# Reading a nanobody interface, one substitution at a time

The target is non-histone chromosomal protein 6 from Fungi incertae sedis.

Target sequence: MPKAASGEKKSRRAAKDKNAPKRPLSAYMFFSKDYRERVKTENADATFGQIGKILGEMWRSMGDDQKAPYDKKAKEDKARYEREKNALKA

Starting nanobody, numbered sequentially along the chain: EVQLVESGGGLVQPGGSLRLSCAASGFTFSDYWMSWVRQAPGKGLEWIGRIYSSGITNYNPSLKSLVTISRDNSKNTLYLQMNSLRAEDTATYYCARNNVITLAFQYWGQGTTVTVSS

Structure prediction before any mutation:
């Protein structure tokens, strides 16, 4: 773990890093990306809000084993975010 | 044990209306997506529509103007309202519980028969 020797870490709070890594996606977000187009196709008359409700219902009804691949993707993406964030500070 | 029991079928005149019911037991009804399906004599299965846990509905486009699906989660009951019935609507009507991922019909009732007299 690289420890930056800088004791002035907080002094640059106003600057925004244009290269800041994208925030990690949640398990539900990965699930939604996989199923959104299918749900839209199967529900041609549904509004955007209704599609969101249907996706939420699918997610809430899934068991732990069905959610596990998305939990894994979310864990991996959080690790990606932490690596990229640490690389900018090293 | 999952059970689905349809009722409300019978003889109805052309142009008439009929409301079918499906009593559900053995599972948490409010958590599940439900469908109505029918089978006319000598024909294949025809999907009528689906109702989501929230009450959002999705209908077979060819039947959309003739049917309304509703649910009463407090009574564990699914409903099919049919209007302006024709001889071609003569069929056995089934309720079914959907798998939310595959949309497969996991459990079926025994059916209730609607006969539209000509």

Every effect on binding described here is a computational judgment of a predicted structure, with neither structures nor outcomes measured.

## 1. S54F

Problem: What happens when S54F puts a phenylalanine in place of a serine in the nanobody's CDR2 loop?

Solution: The candidate ranks far lower than its parent, the best design so far. The binder's Ser54 hydrogen-bonds to the target's Glu57 through its backbone and its hydroxyl, and with Phe54 the model cannot place the nanobody confidently. The lost hydroxyl and the added bulk are both plausible causes. The starting design remains the parent.

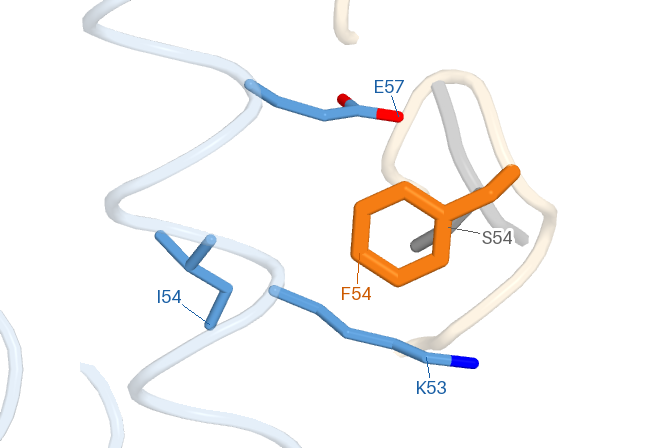
S54F beside target Lys53, Ile54 and Glu57, with the old side chain in gray, the new one in orange and target residues in blue. Here and below, any dashes link polar atoms that lie close in one sampled model; the text goes by what most predictions agree on, which may be fewer bonds.

## 2. Y52F

Problem: How does the design respond to Y52F, which removes only a hydroxyl from CDR2?

Solution: Predicted binding is far weaker. The binder's Tyr52 rests against target Asn43 and Ile54 and hydrogen-bonds to Asn43. Phenylalanine keeps the ring, yet no reliable complex emerges, which suggests that the hydrogen bond matters. Tyr52 stays.

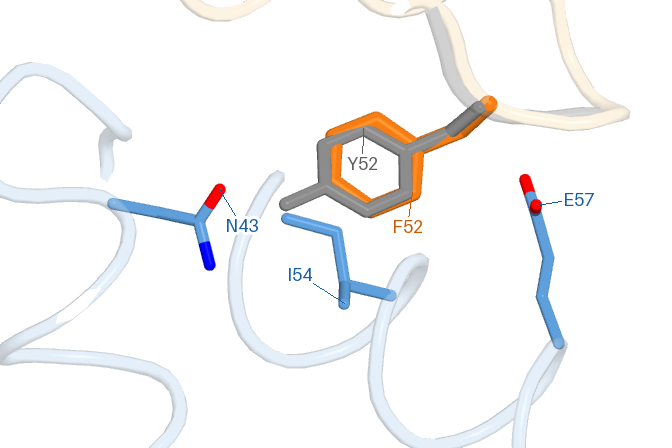
Y52F with target Asn43, Ile54 and Glu57.

## 3. I101V

Problem: I101V trims one carbon from a CDR3 side chain. What follows?

Solution: The ranking is essentially unchanged. Val101 keeps the backbone hydrogen bond to target Arg38 but gives up isoleucine's packing against target Met62. That contact appears to contribute little in this design, and the parent keeps Ile101.

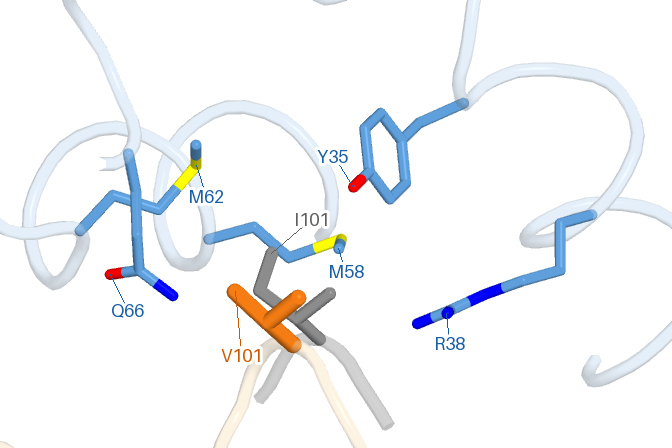
I101V among target Tyr35, Arg38, Met58, Met62 and Gln66.

## 4. Y52H

Problem: What does Y52H, which brings a smaller, polar ring, do to the interface?

Solution: The modelled interface deteriorates sharply, and the nanobody's position becomes uncertain. Histidine can form hydrogen bonds, but it may be too short to reach target Asn43 while covering target Ile54 as tyrosine does. The substitution is dropped.

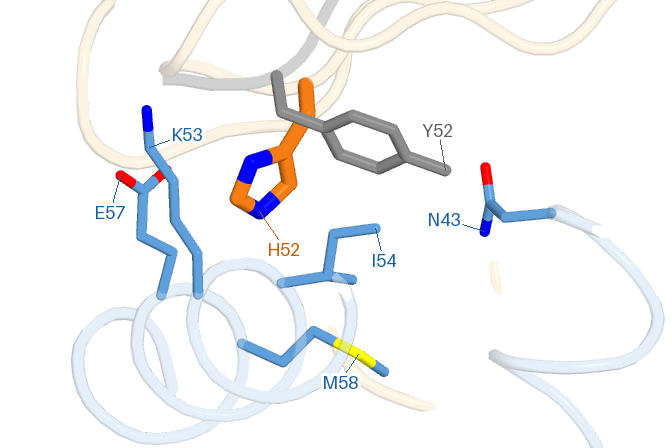
Y52H near target Asn43, Lys53, Ile54, Glu57 and Met58.

## 5. S53N

Problem: Where does S53N, exchanging a CDR2 hydroxyl for an amide, place the candidate?

Solution: It ranks about level with the parent. Like serine, Asn53 lies against target Glu57 and bonds to it through the backbone, an interaction that needs no particular side chain. The binder's Val100 picks up contact with target Met58, without evident benefit. The parent is unchanged.

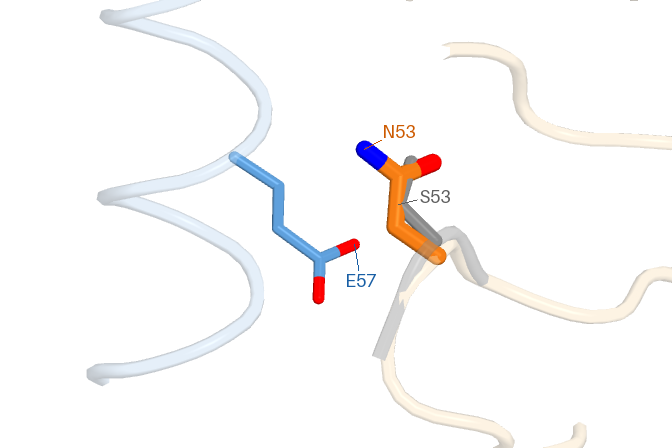
S53N next to target Glu57.

## 6. D31S

Problem: D31S removes a negative charge from CDR1. How does that affect the prediction?

Solution: Predicted binding holds steady. Both aspartate and serine only graze target Ser61, so there is probably little to gain or lose in this exchange. Asp31 is retained.

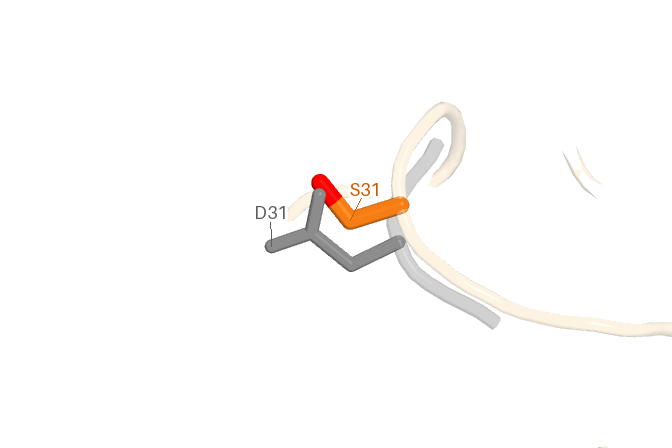
D31S, with no target residue close enough to be drawn.

## 7. S53V

Problem: How does S53V, with its branched, nonpolar side chain, fare in CDR2?

Solution: The candidate outperforms the parent in silico. Val53 preserves the packing and backbone hydrogen bond with target Glu57, and the binder's Val100 gains contact with target Met58.

S53N produced the same contacts without ranking higher, so they do not explain the gain. Valine's branching might restrict the loop to a useful shape, although that is conjecture. S53V is carried forward in the new parent.

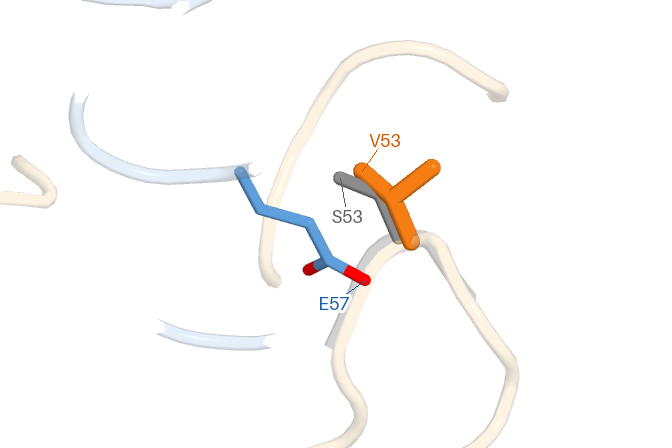
S53V next to target Glu57.

## 8. L103Y

Problem: What comes of L103Y, which gives CDR3 an aromatic ring tipped with a hydroxyl?

Solution: This candidate ranks worse. In the current parent, Leu103 only brushes target Arg38 and Glu42. Tyr103 packs against Glu42 and hydrogen-bonds to target Asn43, but the binder's Val100 loses touch with target Met58. Accommodating the new contacts may shift CDR3 unfavorably. Leu103 stays.

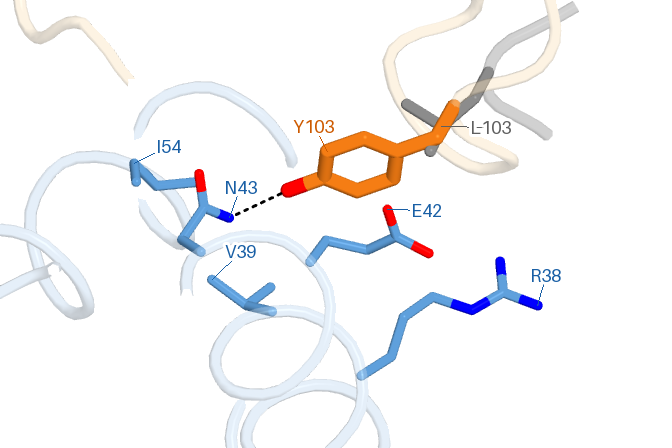
L103Y with target Arg38, Val39, Glu42, Asn43 and Ile54.

## 9. Y52L

Problem: Y52L trades an aromatic side chain for an aliphatic one. How do they compare?

Solution: Leucine underperforms badly in silico, leaving no trustworthy binding arrangement. It is hydrophobic enough to suit target Ile54, but it lacks tyrosine's reach and its hydroxyl for target Asn43. As with Y52F, a nonpolar replacement seems insufficient, and the parent stands.

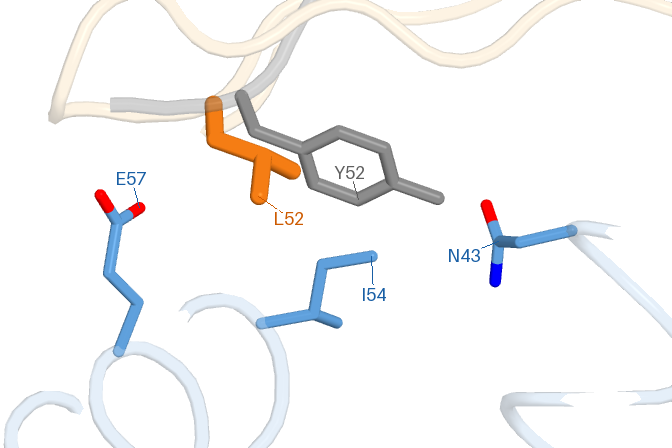
Y52L beside target Asn43, Ile54 and Glu57.

## 10. I56E

Problem: What is the effect of I56E, which introduces a negative charge into CDR2?

Solution: Predicted binding is much weaker. The binder's Ile56 lies across Gln50, Lys53 and Ile54 on a target helix, and with Glu56 the model finds no convincing fit.

A nearby lysine might look like a partner for glutamate, but much of its side chain is hydrocarbon. The likely cost is losing nonpolar packing while partly burying a charge. Ile56 is kept.

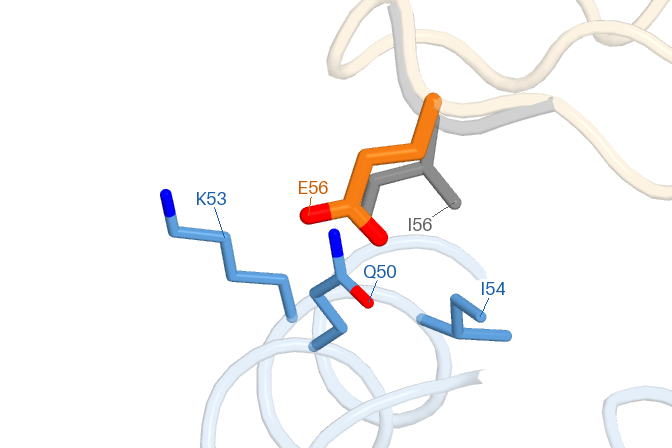
I56E laid onto the parent's pose, with target Gln50, Lys53 and Ile54.

## 11. Y32H

Problem: Y32H swaps one ring for another in CDR1. How does the candidate rank?

Solution: It ranks higher. Neither Tyr32 nor His32 makes a persistent contact with the target, so the contacts offer no explanation, though an indirect effect on neighboring loops is possible. Y32H joins S53V in the parent.

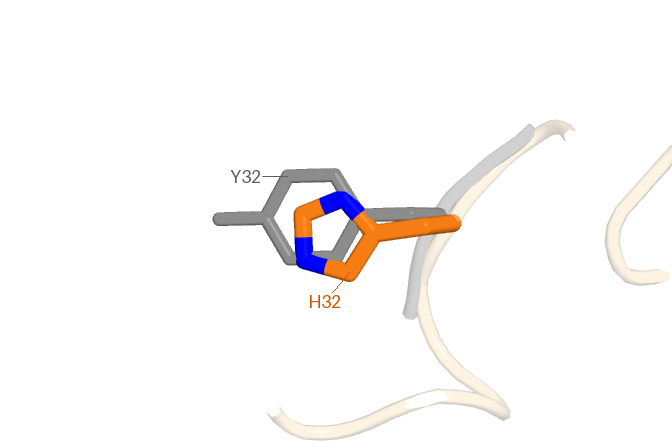
Y32H, with no target residue near enough to appear.

## 12. S54P

Problem: What happens when S54P constrains the CDR2 backbone with a proline?

Solution: The candidate ranks far worse, and its placement on the target is unreliable. Proline has neither a backbone NH nor a hydroxyl, so it presumably cannot reproduce serine's hydrogen bonding to target Glu57. Ser54 remains.

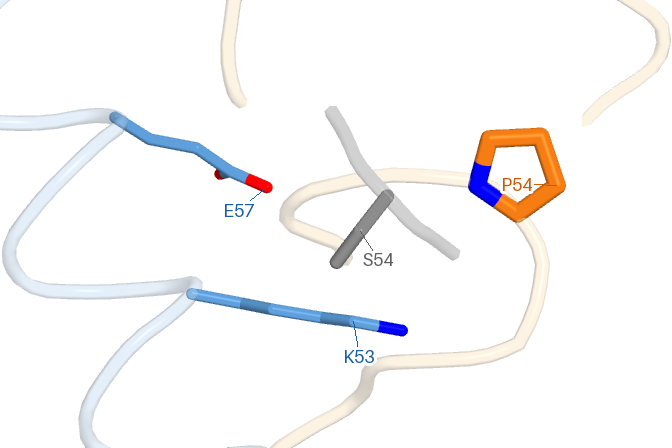
S54P laid onto the parent's pose, with target Lys53 and Glu57.

## 13. L103N

Problem: L103N puts a polar side chain of roughly similar shape into CDR3. What is the result?

Solution: The modelled interface deteriorates. Leu103 makes only glancing contact with target Glu42, whereas Asn103 hydrogen-bonds to it, and the backbone of binder Val100 gains a bond to target Arg38.

These additions do not account for the decline. As with L103Y, new polar contacts may fail to repay the cost of displacing water or adjusting the loop. The parent keeps Leu103.

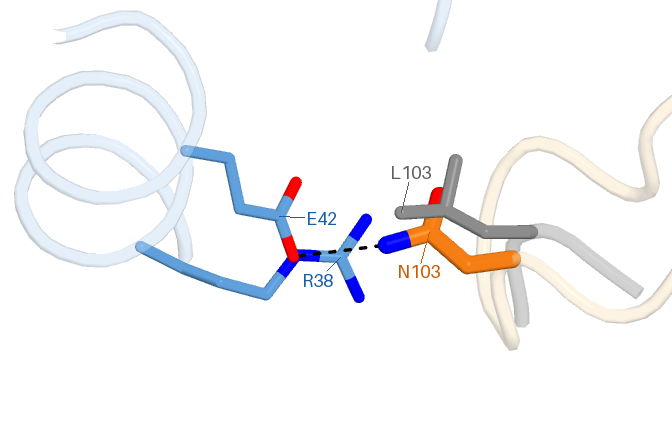
L103N alongside target Arg38 and Glu42.

## 14. S54N

Problem: How does S54N, which keeps this CDR2 position polar but enlarges it, compare with the parent?

Solution: It ranks far lower. Asn54 maintains backbone and side-chain hydrogen bonding to target Glu57 and also packs against it. However, binder Ile56 loses its packing with target Lys53, as does binder Asn58 with target Asn43.

The larger residue may push the rest of CDR2 out of position. Together with S54F and S54P, this suggests a need for a small hydrogen-bond donor. Ser54 is retained.

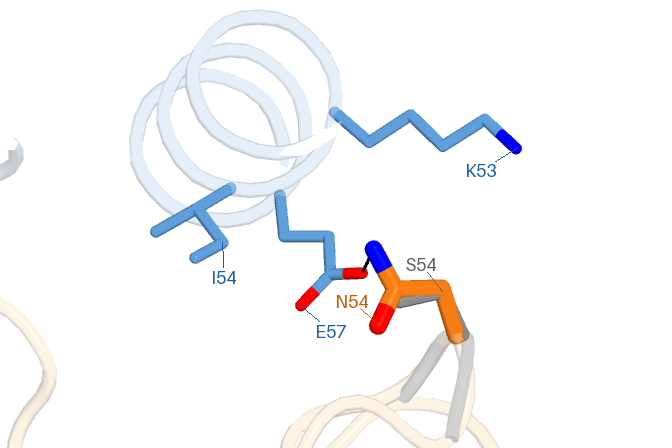
S54N near target Lys53, Ile54 and Glu57.

## 15. Y52N

Problem: What does Y52N do by replacing the ring with a short amide?

Solution: Predicted binding becomes far weaker. Asn52 bonds to and packs against target Glu57, abandoning tyrosine's contacts with target Asn43 and Ile54. Binder Ile101 gains contact with target Met58, but the new interactions apparently cannot replace the old ones. The candidate is set aside.

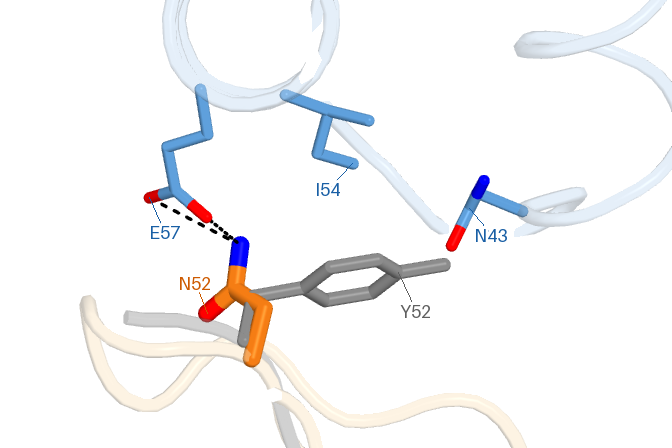
Y52N with target Asn43, Ile54 and Glu57.

## 16. Y52T

Problem: Y52T offers a hydroxyl on a short, branched side chain. How does it perform?

Solution: It underperforms in silico, though the drop is milder than for the other substitutions here. Thr52 only skims target Ile54 and Glu57. Meanwhile, binder Arg50 forms a hydrogen bond to target Asn43, and binder Ile101 meets target Met58.

Y52N also gained the Met58 contact, so Arg50 taking over the bond to Asn43 is the likelier reason for the softer fall. Tyr52 stays.

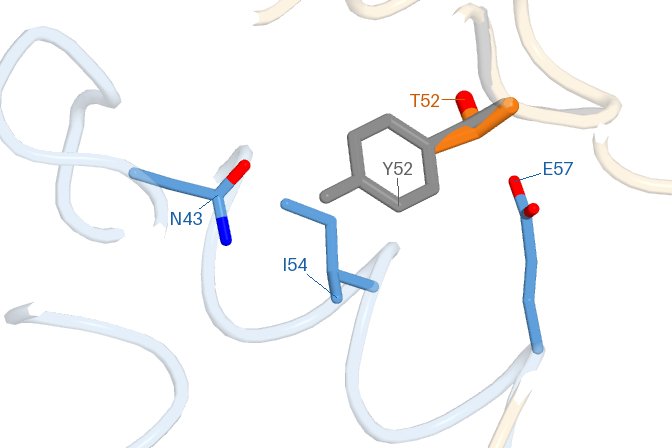
Y52T beside target Asn43, Ile54 and Glu57.

## 17. V100P

Problem: What happens when V100P constrains the CDR3 backbone with a proline?

Solution: The modelled interface improves. Pro100 sits against target Met58 and Ser61 as valine did, and neighboring Ile101 now reaches Met58 too, although binder Asn58 loses its packing with target Asn43. Proline may hold CDR3 in a shape that fits this surface. V100P is carried forward.

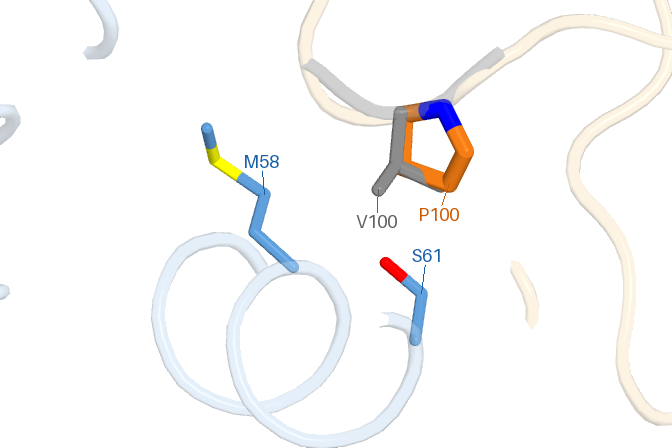
V100P against target Met58 and Ser61.

## What this target wants from a binder

The best design of the series combines Y32H, S53V and V100P. It ranks far better than the start, and its interface is predicted with confidence.

Final sequence: EVQLVESGGGLVQPGGSLRLSCAASGFTFSDHWMSWVRQAPGKGLEWIGRIYVSGITNYNPSLKSLVTISRDNSKNTLYLQMNSLRAEDTATYYCARNNPITLAFQYWGQGTTVTVSS

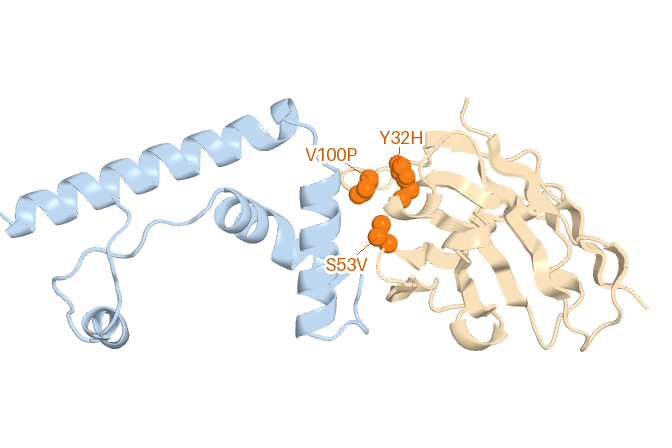
The final complex, with the target in pale blue, the binder in pale orange and the side chains of Y32H, S53V and V100P as orange spheres.

The predictions favor a binder that covers the target's helical surface from Gln50 to Ser61 while hydrogen-bonding to Glu57 and Asn43. In CDR2, that means tyrosine at 52 to span target Asn43 and Ile54, a small serine at 54 for Glu57, and nonpolar isoleucine at 56 against the helix. Valine is preferred at binder position 53, as is histidine at 32 in CDR1, for reasons the contacts leave open.

In CDR3, the model favors nonpolar side chains. Pro100 meets target Met58 and Ser61, while Ile101 covers target Tyr35, Met58 and Met62 and bonds to Arg38 through its backbone.

Other contributors were never varied. Binder Trp33 packs against target Ile54, Glu57 and Met58 and hydrogen-bonds to Glu57. Binder Asn58 bonds to target Asn43 and the Glu42 backbone, and framework Lys64 forms a salt bridge with target Asp45.

The predictions argue against replacing the binder's Tyr52, putting a larger residue or proline at 54, placing a negative charge at 56, or exchanging Leu103 for tyrosine or asparagine. On this surface, an added hydrogen bond does not by itself mean stronger predicted binding.